Scientist: An arginine on one of the target's helices stands out at this site, among leucines and a few acidic residues. The target is a DUF1127 domain-containing protein from Hyphomicrobiales, possibly just one domain of it: MRDYALHRAEASEATGSLALLWTVIRNWRARRAVARLDALDDFLLHDIGVTRTEVRWAAGLPLTVNAALELEEQATRRRRRGQ

The binder is a nanobody, numbered sequentially along its chain, and it starts as: EVQLLESGGGLVQPGGSLRLSCAASGRISIILKMAWFRQAPGKERELVSEITIFGQIKYADSVKGRFTISRDNSKNTLYLQMNSLKPEDTAVYYCNAKVLTLSDYGDYWGQGTLVTVSS

Here is the predicted structure of the unmutated complex.
Amino acid sequence: MRDYALHRAEASEATGSLALLWTVIRNWRARRAVARLDALDDFLLHDIGVTRTEVRWAAGLPLTVNAALELEEQATRRRRRGQ
Amino acid sequence: EVQLLESGGGLVQPGGSLRLSCAASGRISIILKMAWFRQAPGKERELVSEITIFGQIKYADSVKGRFTISRDNSKNTLYLQMNSLKPEDTAVYYCNAKVLTLSDYGDYWGQGTLVTVSS
Repeated sequence: MRDYALHRAEASEATGSLALLWTVIRNWRARRAVARLDALDDFLLHDIGVTRTEVRWAAGLPLTVNAALELEEQATRRRRRGQ
Repeated sequence: EVQLLESGGGLVQPGGSLRLSCAASGRISIILKMAWFRQAPGKERELVSEITIFGQIKYADSVKGRFTISRDNSKNTLYLQMNSLKPEDTAVYYCNAKVLTLSDYGDYWGQGTLVTVSS
């Protein structure tokens, strides 16, 4: 019983650490992808539904958030305002 | 450096269904937008449906409610589910992708797949 409880606690902790690592990697990749969108001309940015200002703002977000999701959410709010 | 491989075209009766696939391969960094176009003989190529990197979807009015576009990002594959097909849907269907490669932007086209709706 001793080894079972300790094994479960260690497995849970290791699982949590792997999830955090994947989250950071995903957020880093998302921010890098968003930053590359700044290389597109304004017509193409408009065609995919974002502005250059939004792209540059999202590219500066911390790794605690998913920059691609934040960019999408911001662009959706702007479109709902009719802008 | 990017290749689009279409499949799923063929002959189908009116009211039938087909599912088109377009697999993107090559040196792809980001696919910004994927689309289906079609061209009937003697007519201009027209947009059928498109989906952006952010999941925005558009359909031509003539196909709304009958066609469904979708994308599998893990496979870089675009799909078009075509239901309730009509003779007017007969055309060569082309896959298009706007792709950001490592250092450049590219607009890529497939070779086309023929869809014939006829009794």

Colleague: That arginine is the target's R36, which initially hydrogen-bonds to the binder's S29 and, through backbone, T101 and L102. Every structure and outcome here is a model's prediction, plausible but untested by experiment.

Scientist: What does Q to R at position 56, in CDR2, do?

Colleague: It is predicted to be harmless, with no gain. Q56 rests against the target's R79, while arginine instead hydrogen-bonds to the backbone of H46 and D47. The binder's L32 also leaves the target's L40, so the trade may cancel out. We keep the starting design.

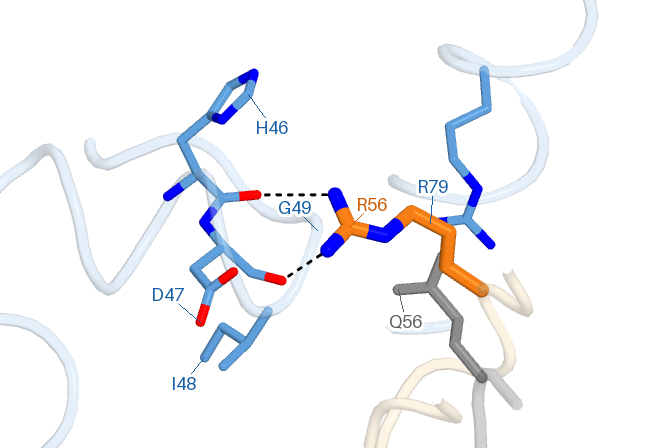
Q to R at position 56 near target H46, D47 and R79, with the old side chain gray, the new orange and the target blue. Dashes in these pictures mark polar contacts in a single prediction; the text goes by what most predictions agree on, which may be fewer bonds.

Scientist: And S to N at position 103, in CDR3?

Colleague: Predicted affinity holds steady. Both small polar residues only graze the target's R36, and serine stays.

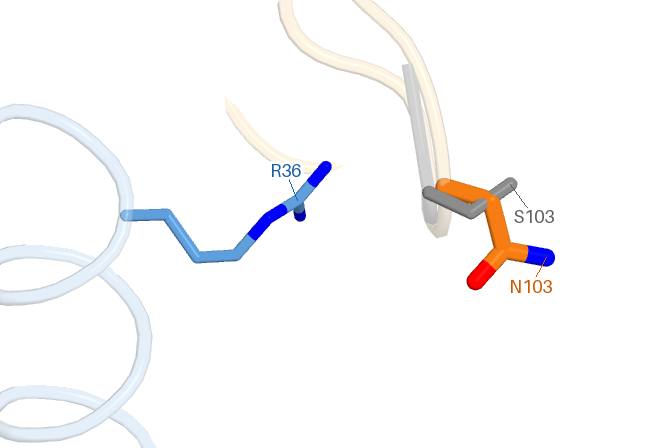
S to N at position 103 by target R36, with the old binder overlaid on the new pose.

Scientist: L to Q at position 100?

Colleague: That is computed to be unfavorable. L100 lies against the target's R36, and glutamine leaves no reliable pose. Arginine's hydrocarbon stem probably suits a nonpolar neighbor.

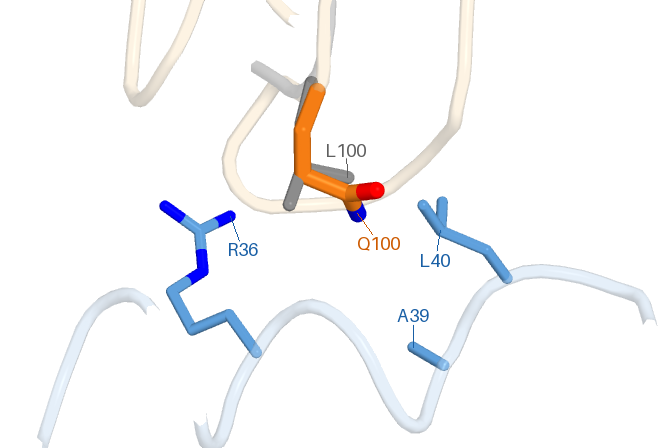
L to Q at position 100, overlaid on the earlier pose near target R36 and L40.

Scientist: How about T to D at position 101?

Colleague: Predicted affinity falls, and the binder's placement becomes uncertain. T101 bonds to the target's R36 through backbone, so an acid here need not form a salt bridge and may disturb the loop.

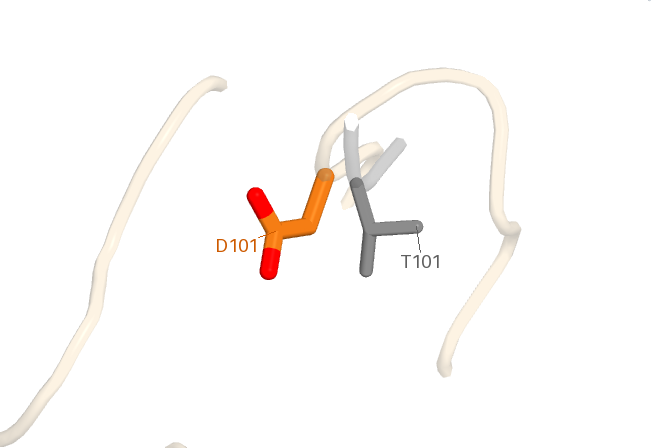
T to D at position 101, with no target residue close enough to draw.

Scientist: Take L to M at position 32, F to Y at position 54 and K to R at position 98 together.

Colleague: This candidate scores far below the working design, without a dependable pose. L32 in CDR1 normally meets the target's L40, L44 and I48, and F54 in CDR2 meets V50, L71 and E72. Disturbing those largely nonpolar contacts could be costly, but no single edit can be blamed.

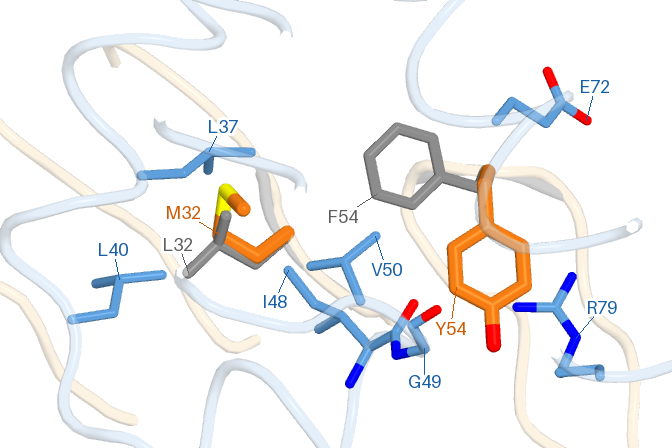
F to Y at position 54 and L to M at position 32, overlaid on the earlier pose near target L40, I48 and V50.

Scientist: And K to R at position 98 alone?

Colleague: It is predicted to be harmful, though less so than the trio, and again the pose is uncertain. K98 only brushes the target's L44 and D47, which does little to explain the loss.

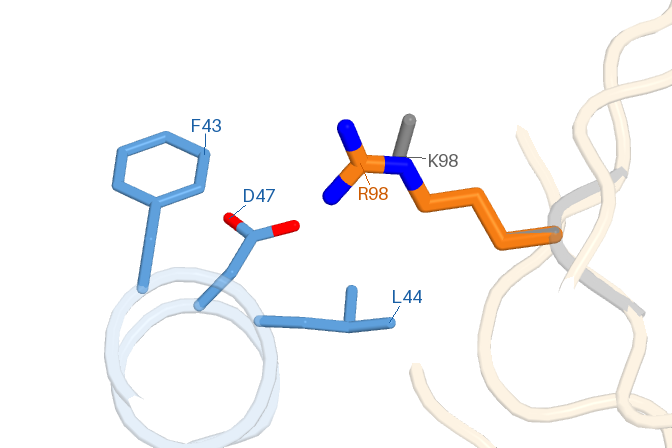
K to R at position 98, overlaid on the earlier pose near target L44 and D47.

Scientist: What about G to N at position 55?

Colleague: Predicted affinity rises sharply. Glycine has no steady contact, whereas asparagine hydrogen-bonds to the target's E72, a natural partner for an amide donor. The pose shifts, and the binder's Q56 gains a bond to the target's G49 backbone. This becomes the working design.

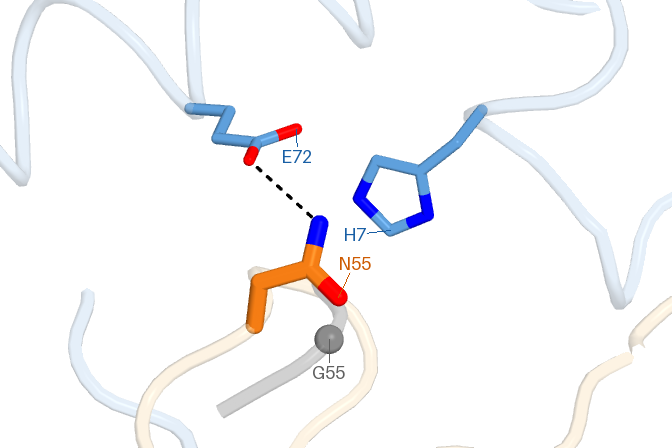
G to N at position 55 beside target H7 and E72.

Scientist: F to L at position 54?

Colleague: That is computed to be strongly unfavorable. F54 now nestles among the target's L37, I48, V50, L71 and E72, and leucine yields no trustworthy pose. It is probably too small to replace the flat ring.

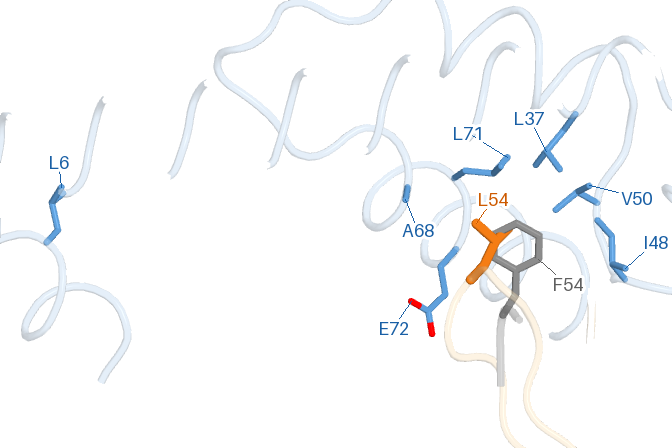
F to L at position 54 among target L37, I48, V50, L71 and E72.

Scientist: Consider I to W at position 30, I to S at position 53 and S to N at position 103.

Colleague: Together they are predicted to be helpful, and all carry forward. I30 touches the target's Y4 and A33, while tryptophan spreads over A33, V34, L37 and A68, a nonpolar patch suited to a broad ring. S53 and N103 make only glancing contact. As the pose shifts, the binder's S29 loses its bond to R36, but T52 and F54 gain backbone hydrogen bonds with the target's I48 and R79.

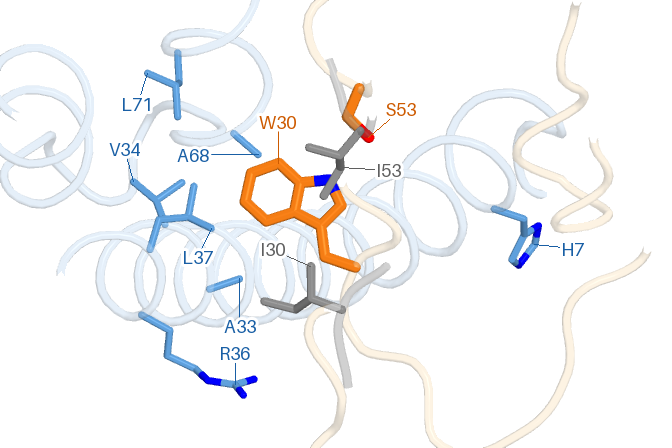
I to W at position 30 and I to S at position 53, with target A33, V34, L37 and A68.

Scientist: What happens with W to I at position 30 and S to I at position 53?

Colleague: The candidate scores below the working design. Isoleucine 30 hardly reaches the target, and those two backbone bonds disappear. N103 is still present, so the earlier gain seems to depend on W30, S53 or both, and they stay.

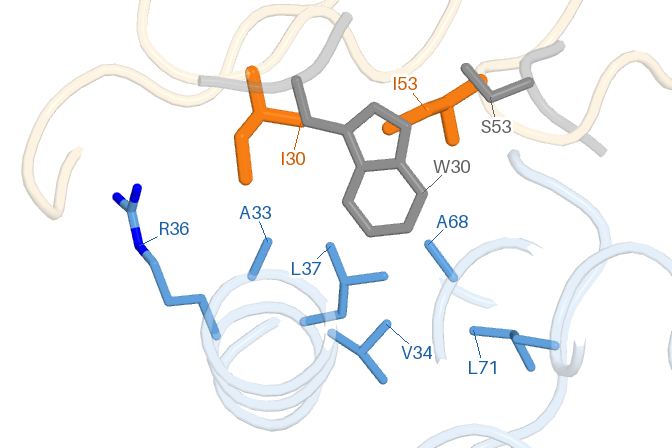
W to I at position 30 and S to I at position 53, with target A33, V34 and L37.

Scientist: L to Y at position 102 with N to R at position 103?

Colleague: The pair is predicted to be harmless, but is not adopted. Both positions skim the target's R36 before and after. The binder's Q56 regains the target's G49, with no net benefit.

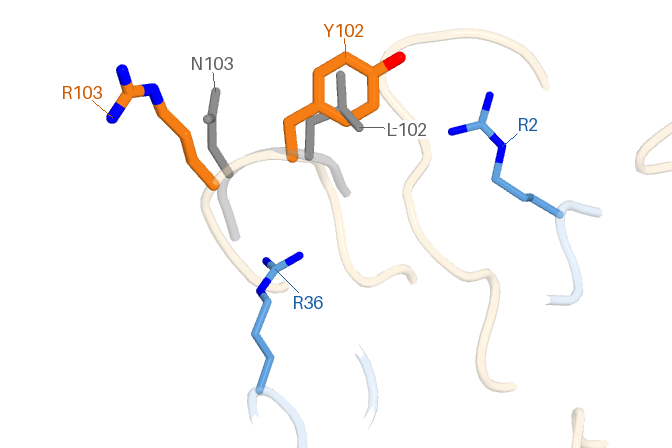
L to Y at position 102 and N to R at position 103 near target R2 and R36.

Scientist: S to T at position 29 with L to F at position 102?

Colleague: That is computed to be favorable, and both edits join the working design. Each position still just brushes the target's R36, with T29 also grazing A33, so the contacts leave the gain unexplained.

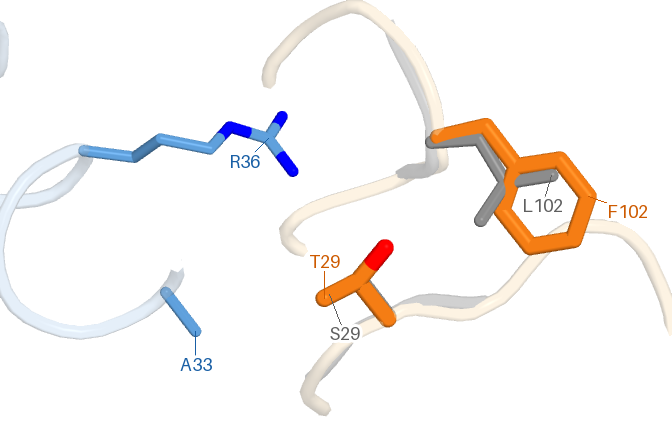
S to T at position 29 and L to F at position 102 near target A33 and R36.

Scientist: How do T to S at position 29, F to W at position 54 and Y to R at position 105 fare?

Colleague: Predicted affinity falls steeply. Position 29 stays peripheral, and R105 lies on the target's L40 and L44 as tyrosine does, but puts charge beside them. W54 keeps the nonpolar contacts, yet the hydrogen bonds from binder positions 52, 54 and 55 vanish. The bigger ring may displace CDR2, though it isn't tested alone.

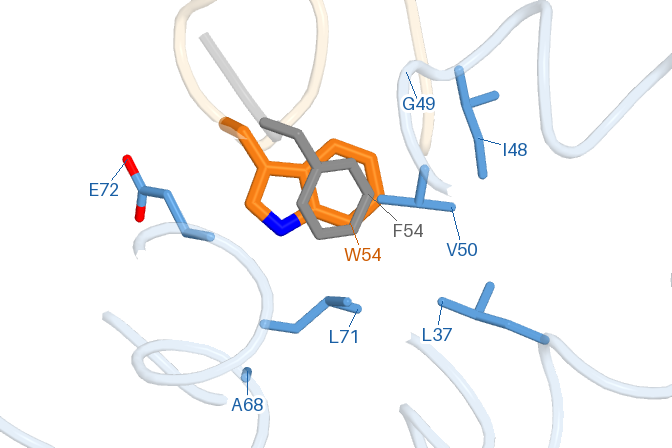
F to W at position 54 among target L37, I48, V50, L71 and E72.

Scientist: L to I at position 32 with F to L at position 102?

Colleague: They are predicted to be very harmful. L32 spans the target's L37 and I48, while isoleucine, branching nearer the backbone, reaches only I48. L102 gains a backbone bond to the target's R36, so I suspect position 32, without being able to separate the edits.

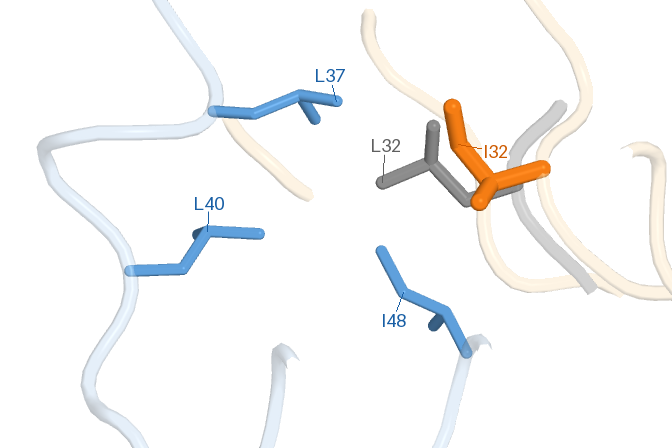
L to I at position 32 beside target L37, L40 and I48.

Scientist: S to V at position 53 with F to I at position 102?

Colleague: This scores below the working design. Valine loses serine's light touch on the target's E72, while position 102 still skims R36. The pose shifts, and the binder's T52 and F54 lose their backbone bonds, as they do in the candidate restoring I53. A branched side chain at 53 may unsettle the loop.

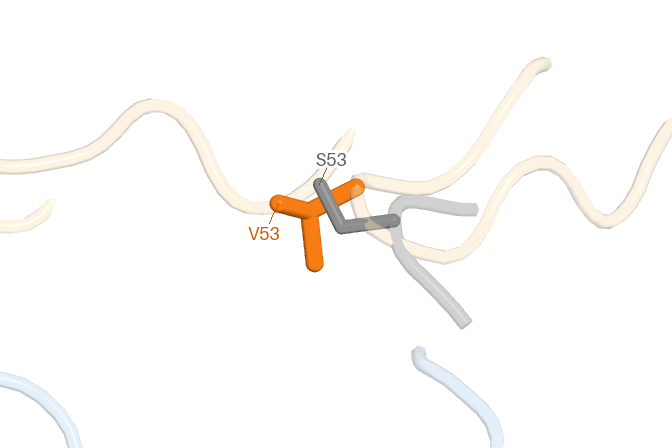
S to V at position 53, with no target residue close enough to draw.

Scientist: L to M at position 32, F to Y at position 54 and L to V at position 100?

Colleague: The combination is computed to be highly unfavorable, and no convincing pose emerges. It alters the residues covering the target's L37, I48, V50 and R36 at once. Both candidates pairing M32 with Y54 fare badly, but neither isolates the cause.

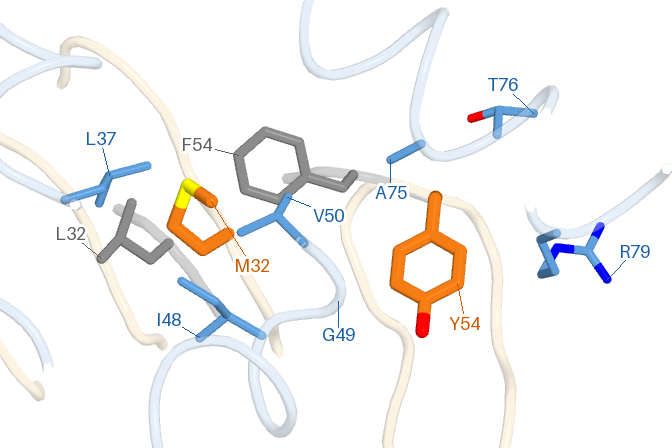
F to Y at position 54 and L to M at position 32 near target L37, I48 and V50.

Scientist: T to Q at position 29, W to L at position 30 and Q to Y at position 56?

Colleague: Predicted affinity falls a long way. Q29 gains a hydrogen bond to the target's R36, though the binder's D104 loses one, and Y56 rests on R79 as glutamine does. L30 gives up the target's V34 and A68, and that reduced coverage plausibly contributes.

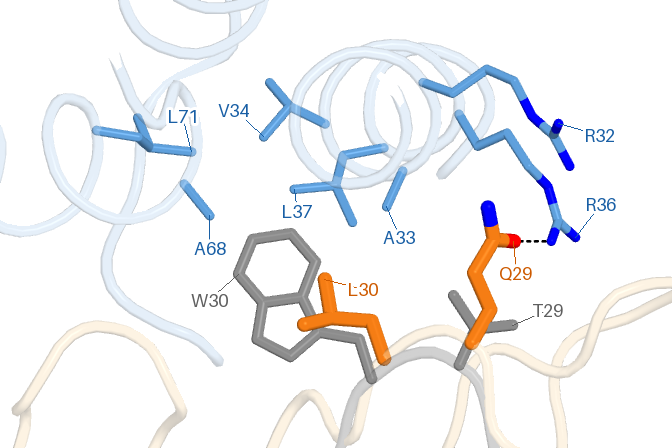
W to L at position 30 and T to Q at position 29 near target A33, V34, R36 and A68.

Scientist: Which design comes out best overall?

Colleague: The one carrying T29, W30, S53, N55, F102 and N103, which scores far above the start and has a confidently predicted interface: EVQLLESGGGLVQPGGSLRLSCAASGRITWILKMAWFRQAPGKERELVSEITSFNQIKYADSVKGRFTISRDNSKNTLYLQMNSLKPEDTAVYYCNAKVLTFNDYGDYWGQGTLVTVSS

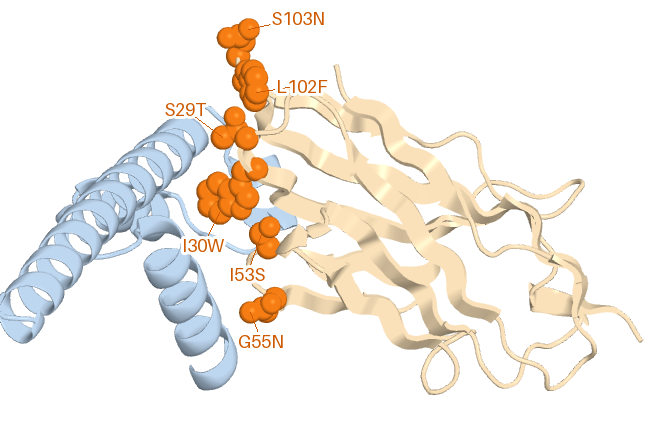
The whole final complex, with the target pale blue, the binder pale orange and the changed side chains as orange spheres.

Scientist: So what does this target want from a binder?

Colleague: The predictions favor well-fitted nonpolar side chains: W30 over the target's A33, V34, L37 and A68, L32 across L37 and I48, F54 against I48, V50 and L71, and L100 along R36. Around them, the binder's N55 donates a hydrogen bond to the target's E72, and a small S53 seems to help CDR2 settle. Binder residues K33, on the target's D47, and Y105, on L40 and L44, complete the picture, though neither is tested alone.

The predictions argue against leucine at 54, glutamine at 100, aspartate at 101 and arginine at 98. Less certainly, because the evidence comes from combined edits, they discourage shrinking W30, reshaping L32, enlarging F54 or placing a branched residue at 53.